Designing a minibinder against a phage tail assembly chaperone

The surface this binder covers is a largely nonpolar stretch of helices, bordered by loops that carry polar and acidic side chains. It belongs to the phage tail assembly chaperone protein (E, or 41 or 14) from Pseudomonadota, and the sequence used here may be a single domain of that protein.

Target sequence: MSNETDNVITLENPITRGEQSITVITLMKPNAGTLRGVSLAAVANAEVDALIKVLPRITSPSLTEQEVSALDLVDMVALAGKVVGFLSPASAR

The binder has 85 residues and meets the target with two helices.

Starting binder sequence: SEEEATRANLQLQRAYRRFLKKALRKAIRIIRDLKEKLANGEDLSDEEEKEYRRQLRKYKRARRRLRRLIRRAERIIARLEAALA

Here is the predicted structure of the unmutated complex.
Amino acid sequence: MSNETDNVITLENPITRGEQSITVITLMKPNAGTLRGVSLAAVANAEVDALIKVLPRITSPSLTEQEVSALDLVDMVALAGKVVGFLSPASAR
Amino acid sequence: SEEEATRANLQLQRAYRRFLKKALRKAIRIIRDLKEKLANGEDLSDEEEKEYRRQLRKYKRARRRLRRLIRRAERIIARLEAALA
């Protein structure tokens, strides 16, 4: 497994905020408060509503729900993969 | 319990694999549509053709990445299933 510690995603389709463009997203490991009101199964099934609620809480710069809902397929897959990775138990030694 | 954590992780990875397979099918459809537009181009402008080729490269990369992610998820699933056997 490669890049397990890499919490940075470079967006294929940058997010535009007026004159600014967000290209690089850093993700933080979620905790119990981060997942409040969100089903782990819904996140794993790529349910848009669950990802729209979780990603703003763990991204830097913090994405809005509207921005998450508008993500390109490629970028949503990348971000979803990081979220699933955070939710997986650490490998046994 | 450790067994409960393993079962939860297995359920998570199986759901993730399902998501990835859906995304892969969508990427494949997008690629086919782009190839058809390029092959059957009815007087495509240079700008239109350049954009279709750019999108095609993007989704071919996505297809390769999705296949790798699916294989990785399948390996993880197999490991978790063996742990529960």
């Amino acid at each position: 497994m490669s890049n397990e510690t890499d919490n940075v995603i470079t967006l294929e389709n940058p997010i535009t905020r007026g004159e600014q463009s967000i290209t690089v997203i850093t993700l933080m490991k979620p905790n119990a408060g981060t997942l409040r009101g969100v089903s782990l199964a819904a996140v794993a099934n790529a349910e848009v509503d669950a990802l729209i609620k979780v990603l703003p809480r763990i991204t830097s710069p913090s994405l809005t729900e509207q921005e998450v809902s508008a993500l390109d397929l490629v970028d949503m897959v990348a971000l979803a993969g990081k979220v699933v990775g955070f939710l997986s138990p650490a490998s046994a030694r | 319990s450790e067994e409960e954590a393993t079962r939860a992780n297995l359920q998570l990875q199986r759901a993730y694999r399902r998501f990835l397979k859906k995304a892969l099918r969508k990427a494949i459809r997008i690629i086919r549509d782009l190839k058809e537009k390029l092959a059957n181009g009815e007087d495509l402008s240079d700008e239109e053709e350049k954009e279709y080729r750019r999108q095609l490269r993007k989704y071919k990369r996505a297809r390769r990445r999705l296949r790798r992610l699916i294989r990785r998820a399948e390996r993880i699933i197999a490991r978790l299933e063996a742990a529960l056997a």

Each candidate is made from, and compared with, the best design so far, called the parent sequence. All structures here are computational predictions, and every outcome is computed from their interfaces rather than measured. Mutations always refer to the binder.

1. The candidate is L12Q/Y16Q/R65I/L66V. On helix 1, L12 lies against target A44, V84, L87 and S88, and Y16 against target G81 and V84. On helix 2, R65 grazes target A78 and L66 rests on target V77. With these mutations, the binder is expected to bind far less tightly, and the parent sequence stays. No reliable complex emerges. Putting polar glutamines on a mostly nonpolar surface is a plausible cause, though no mutation is tested alone.

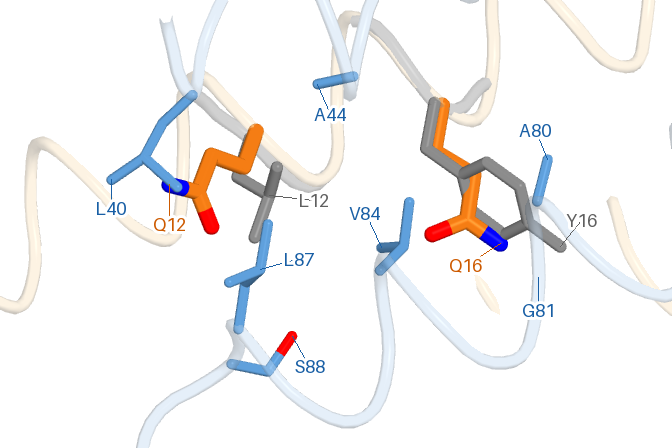
Y16Q and L12Q on the parent's pose near target A44, G81, V84 and L87, with old side chains gray, new ones orange and target residues blue. Each close-up shows one of several predicted models, with close polar atoms joined by dashes; the text follows the consensus of the predictions, so the two can differ.

2. Y16W changes only the helix 1 tyrosine that covers target G81 and V84. The computed result is tighter binding, and this becomes the parent sequence. W16 keeps those contacts and adds target A80, while binder R61 loses its salt bridge to target E12. Alanine and glycine leave a shallow spot on a helix surface, which the larger indole ring probably covers more fully.

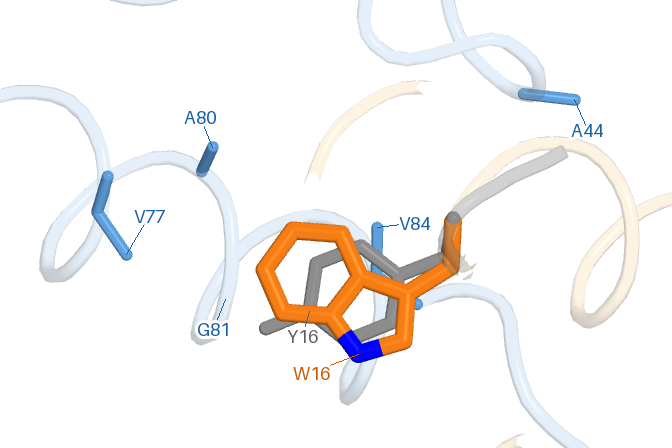
Y16W beside target A80, G81 and V84.

3. In A5E/N9L/K58I/A62G, A5 on helix 1 has no steady partner and N9 touches target P89. On helix 2, K58 hydrogen-bonds to target N13 and forms a salt bridge with target D72, and A62 grazes target V74. The combination is expected to improve binding and is carried forward. L9 meets target S88, I58 lies against target E12 and V74, and E5 and G62 make no lasting contact. Binder R54 and Q55 gain hydrogen bonds to target N13, and R54 also to the target E12 backbone. Binder L12 lets go of target S88, and binder R18 of target N45. The new packing and hydrogen bonds along helix 2 may outweigh the losses, but the credit belongs to the set.

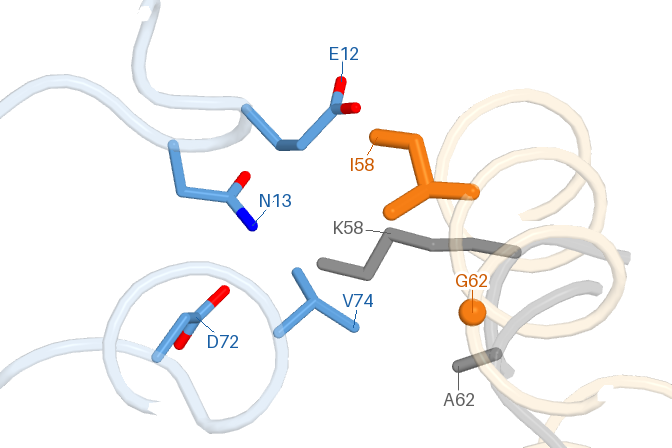
K58I and A62G with target E12, N13, D72 and V74.

4. L20V/K26N/A27S/R72V mostly concerns helix 1, where L20 brushes target V77, K26 rests on target L73, and A27 just reaches that leucine. Binder R72 has no steady partner. With these mutations, the complex is predicted to form far less readily, so they are dropped. The binder cannot be placed with confidence. Shorter or more polar side chains may cover target L73 and V77 poorly.

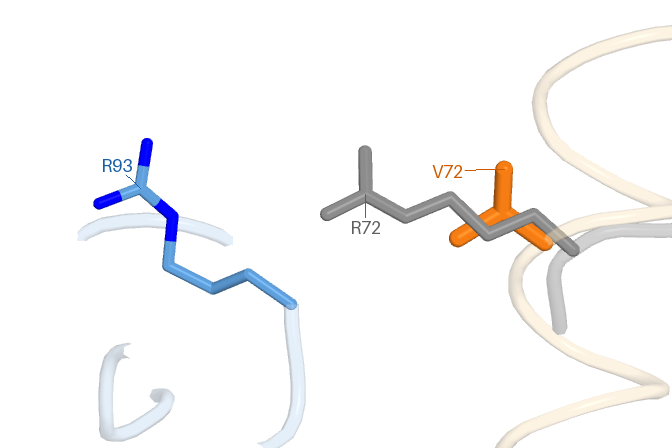
R72V on the parent's pose, near target R93.

5. L9Y/W16Y/E42D/I58K alters L9, which touches target S88; W16, over target A80, G81 and V84; and I58, against target E12 and V74. Binder E42 is a loop residue without steady contact. This binder is expected to bind much less tightly and is set aside. There is no dependable model of its contacts, but giving up the tryptophan favored in candidate 2 probably contributes.

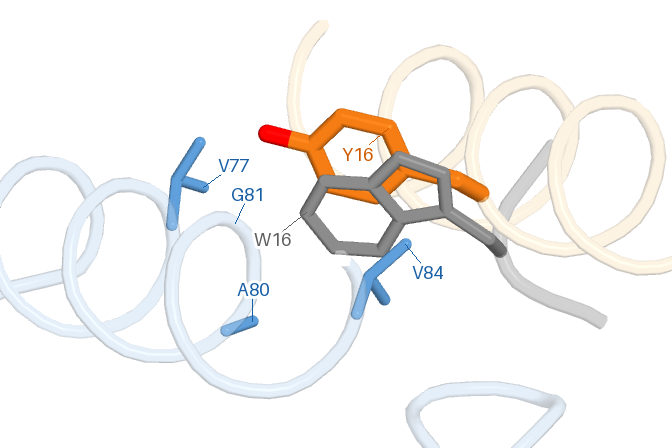
W16Y with target V77, A80, G81 and V84.

6. In R18K/A27W/Q55H/I58A, R18 lightly touches target A44 and N45, and A27 grazes target L73. Q55 hydrogen-bonds to target N13, and I58 contacts target E12 and V74. Computed binding is far weaker, and the parent sequence stands. No trustworthy arrangement is found. Lost packing at 58, a disturbed hydrogen bond at 55 and crowding at 27 are all possible causes.

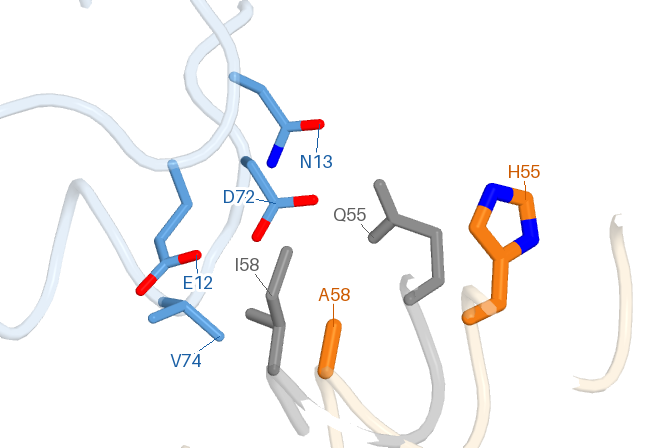
I58A and Q55H near target E12, N13, D72 and V74.

7. L12Q/Q13Y/I58K/I76K replaces L12, here against target L87; Q13, which skims target V84 and S88; and I58, against target E12 and V74. Binder I76 has no stable contact with the target. The set is expected to weaken binding greatly and is discarded. Its position on the target is uncertain. As in candidate 1, a glutamine at 12 may suit the nonpolar patch badly, although other mutations again accompany it.

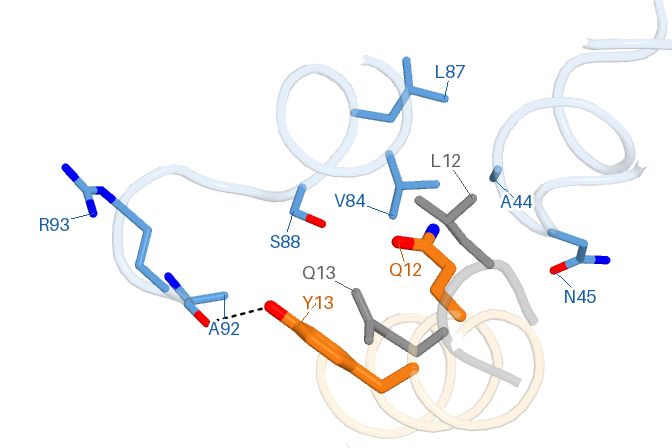
L12Q and Q13Y near target A44, V84, L87 and S88.

8. A15G/W16Y/I58K/L66I spans both helices. A15 sits against target A44, W16 against target A80, G81 and V84, I58 against target E12 and V74, and L66 against target V77. The complex is predicted to form less readily, so the parent sequence is kept. The binder shifts: G15 only skims the surface, Y16 misses target A80, and I66 still meets target V77. K58 regains target N13 and D72, and the binder L12 and R18 contacts lost in candidate 3 return, but binder R54 and Q55 lose their hydrogen bonds. Undoing earlier changes at 16 and 58 is a likely explanation.

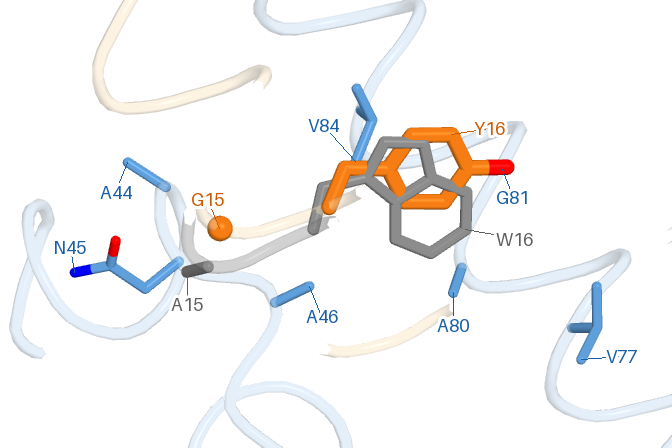
W16Y and A15G with target A44, N45, A80, G81 and V84.

9. L80A shortens a leucine near the end of helix 2 that has no steady target contact. The binder is expected to bind about as tightly, and the mutation is not adopted. The alanine also finds no partner, which suggests that this position adds little to the interface.

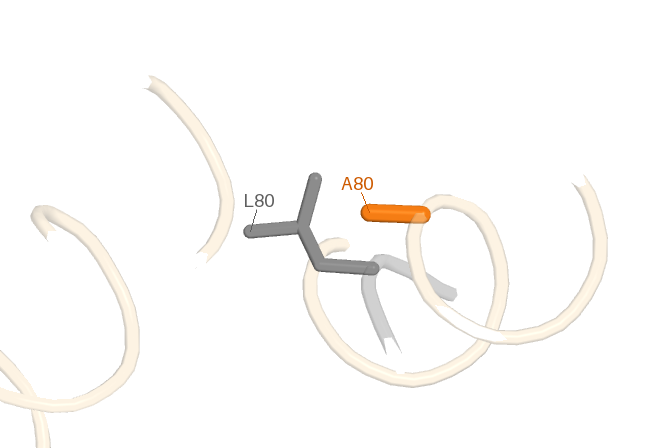
L80A, with no target residue close enough to draw.

10. L12M/I58V exchanges the leucine against target L87 and the isoleucine against target E12 and V74. Computed binding is essentially unaltered, and the parent sequence stays. M12 contacts target A44 and S88, V58 keeps the isoleucine's partners, and binder W16 also reaches target A46. Both positions seem to tolerate some change of shape when the side chain remains nonpolar.

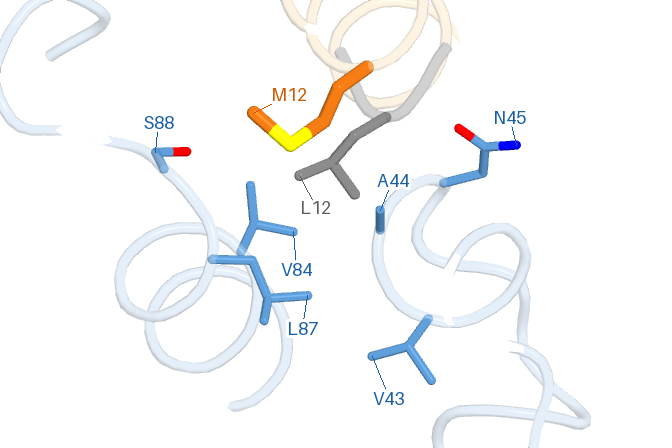
L12M among target A44, V84, L87 and S88.

11. L12E/A23V lies on helix 1, where L12 touches target L87 and A23 just reaches target L73 and V77. The pair is expected to weaken binding sharply and is not kept. The prediction gives no reliable contacts. Burying a carboxylate against nonpolar residues is generally costly, so the glutamate is a suspect, but the bulkier valine could also interfere.

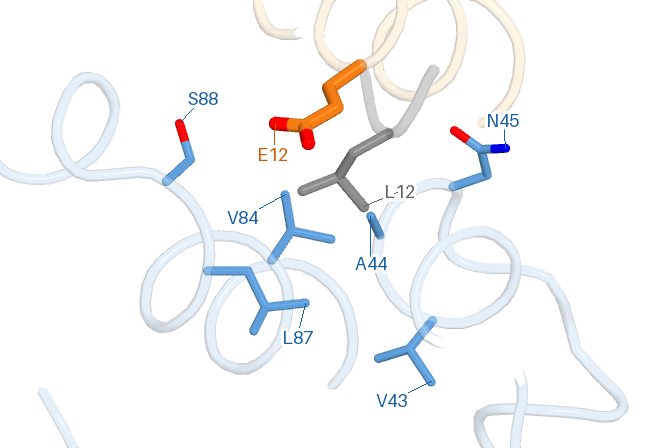
L12E beside target A44, V84, L87 and S88.

12. In W16Y/E42D/I58K/L69E, W16 covers target A80, G81 and V84, and I58 meets target E12 and V74. L69 on helix 2 brushes target V77, while loop residue E42 has no steady partner. The complex is predicted to form much less readily, and the candidate is dropped. The binder shifts as Y16 loses target A80, K58 returns to target N13 and D72, and binder R54 and Q55 lose their hydrogen bonds. E69 makes no lasting contact. The resemblance to candidate 8 points to positions 16 and 58, and a charge near target V77 may add to the cost.

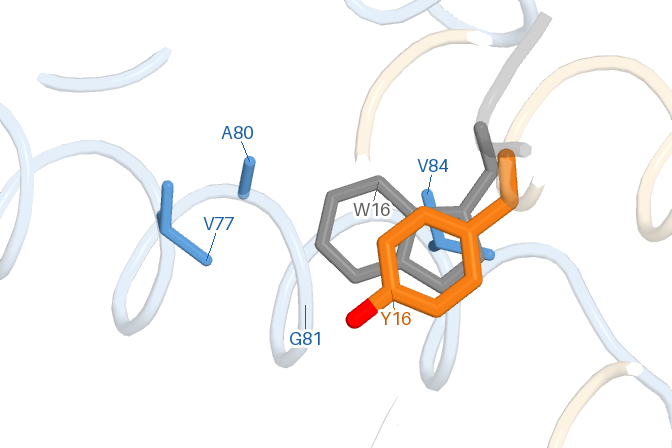
W16Y facing target V77, A80, G81 and V84.

13. A15K/R65W changes the helix 1 alanine against target A44 and the helix 2 arginine that grazes target A78. With this pair, the binder is expected to bind far less tightly, so the parent sequence remains. No convincing complex is obtained. Position 15 may lack room for lysine, though the tryptophan at 65 could equally be responsible.

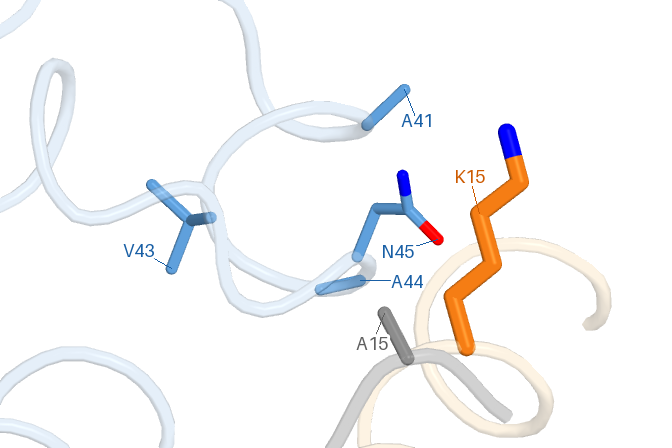
A15K near target A41, V43, A44 and N45.

14. A15G/Y59D changes the same alanine against target A44, along with the helix 2 tyrosine lying on target L73 and V74. Computed binding is tighter, and this becomes the parent sequence. G15 only brushes target N45, and D59 sits near the like charge of target D72, so their own contacts do not explain the gain. Elsewhere, binder L12 gains target S88, binder I30 meets target L73, and binder Q55 hydrogen-bonds to target D72. Perhaps the smaller residues let their neighbors settle closer.

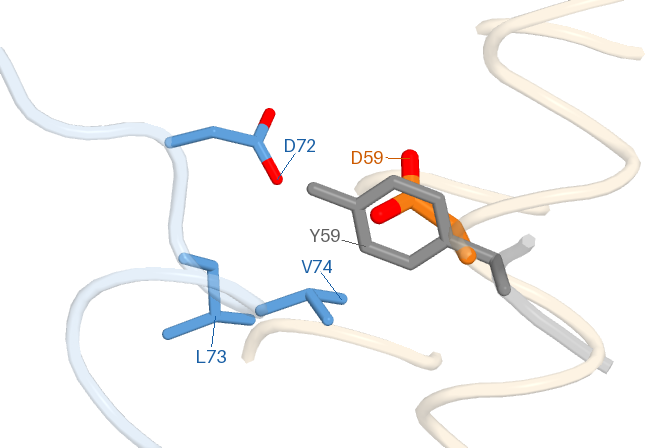
Y59D with target D72, L73 and V74.

15. A27F enlarges a helix 1 alanine that just reaches target L73. It is expected to weaken binding and is not retained. F27 lies against target L73 and V74, but binder I30 loses its contact with that leucine. The ring may displace a better-fitting neighbor, so a new contact need not be a net gain.

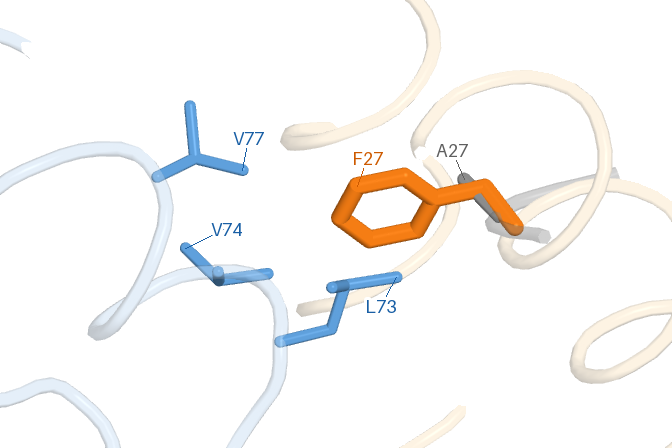
A27F beside target L73, V74 and V77.

16. In I30L/E42D/R53K/R79A, I30 on helix 1 rests on target L73 and R79 on helix 2 grazes target A92. Binder E42 and R53 have no steady partners. The complex is predicted to form about as readily, and the parent sequence is unchanged. L30 still meets target L73, and the other new residues make no stable contact. Leucine apparently does the same job as isoleucine here.

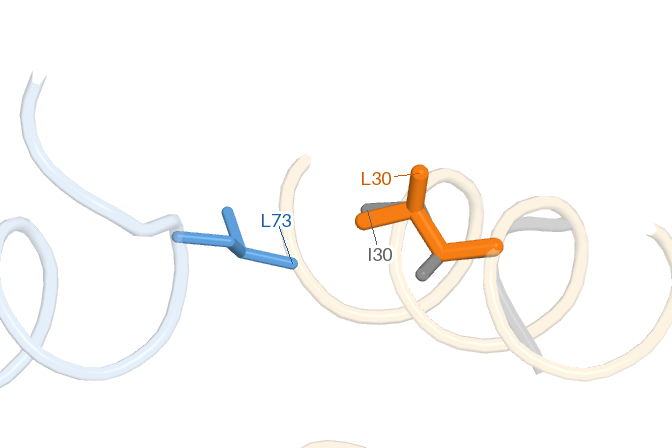
I30L next to target L73.

17. G15A/W16Y restores the starting residues where G15 skims target N45 and W16 covers target A80, G81 and V84. The binder is expected to bind much less tightly, and the pair is rejected. A15 now rests against target N45, while Y16 loses target A80. Reduced aromatic coverage fits candidate 2, although the alanine's share cannot be separated.

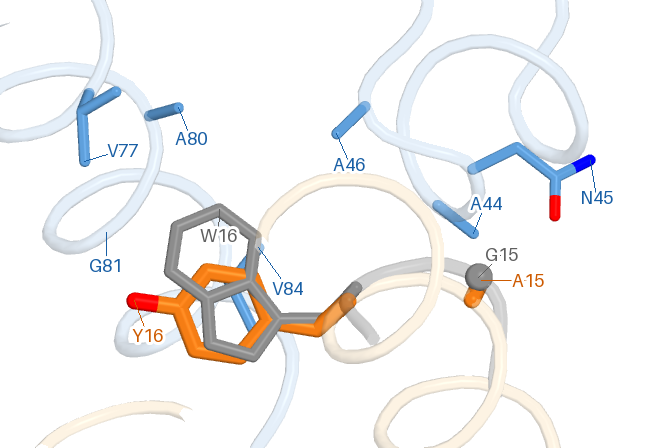
W16Y and G15A with target N45, A80, G81 and V84.

18. E42D/R72E alters loop residue E42, which has no steady partner, and R72 on helix 2, which in this parent hydrogen-bonds to the backbone of target R93. Computed binding is about the same, and the parent sequence stays. E72 makes no lasting contact. The lost bond involves the very end of the target chain, which is probably mobile and contributes little.

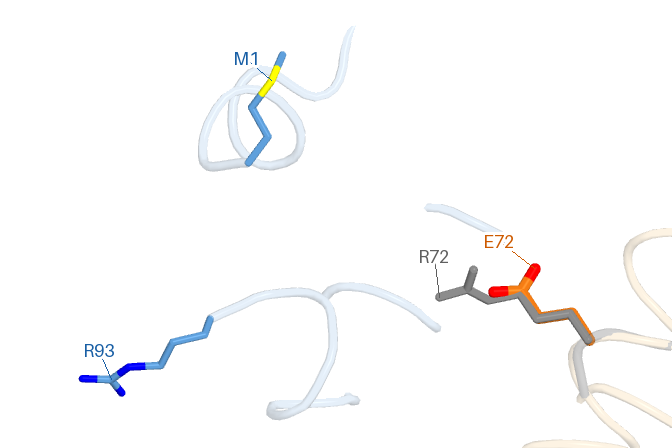
R72E near target M1 and R93.

The best design overall is candidate 14, which carries A5E/N9L/A15G/Y16W/K58I/Y59D/A62G relative to the start. It is predicted to bind far better than the starting binder, and its interface is modelled with confidence.

Final binder sequence: SEEEETRALLQLQRGWRRFLKKALRKAIRIIRDLKEKLANGEDLSDEEEKEYRRQLRIDKRGRRRLRRLIRRAERIIARLEAALA

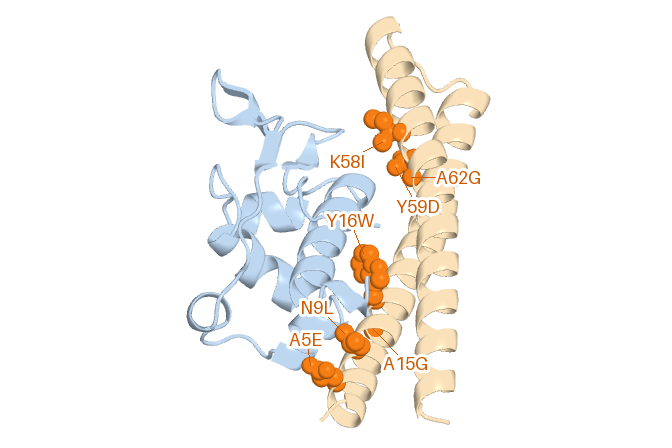
The whole final complex, with the target pale blue, the binder pale orange and side chains that differ from the start as orange spheres.

The predictions favor a binder that covers this target's nonpolar helices closely. The clearest preference is tryptophan at binder position 16, over target A80, G81 and V84; every candidate that restores tyrosine fares worse. Position 12 appears to need a nonpolar side chain, leucine or methionine, for the patch around target A44, V84 and L87. Binder L9 meets target P89 and A92, and binder F19, never varied, covers target A46, V77 and A80. Binder K26 and an isoleucine or leucine at 30 cover target L73.

On helix 2, the favored designs have isoleucine or valine at 58, against target E12 and V74, and leucine at 66, against target V77. Polar residues serve the rim: binder R54 and Q55 hydrogen-bond around target N13, and binder R61 pairs with target E12 in the final model. Glycine at 15 and aspartate at 59 are supported only as a pair.

The predictions argue against phenylalanine at binder position 27. Less certainly, because these mutations always come with others, they also argue against glutamine or glutamate at 12, lysine at 15, and lysine or alanine at 58.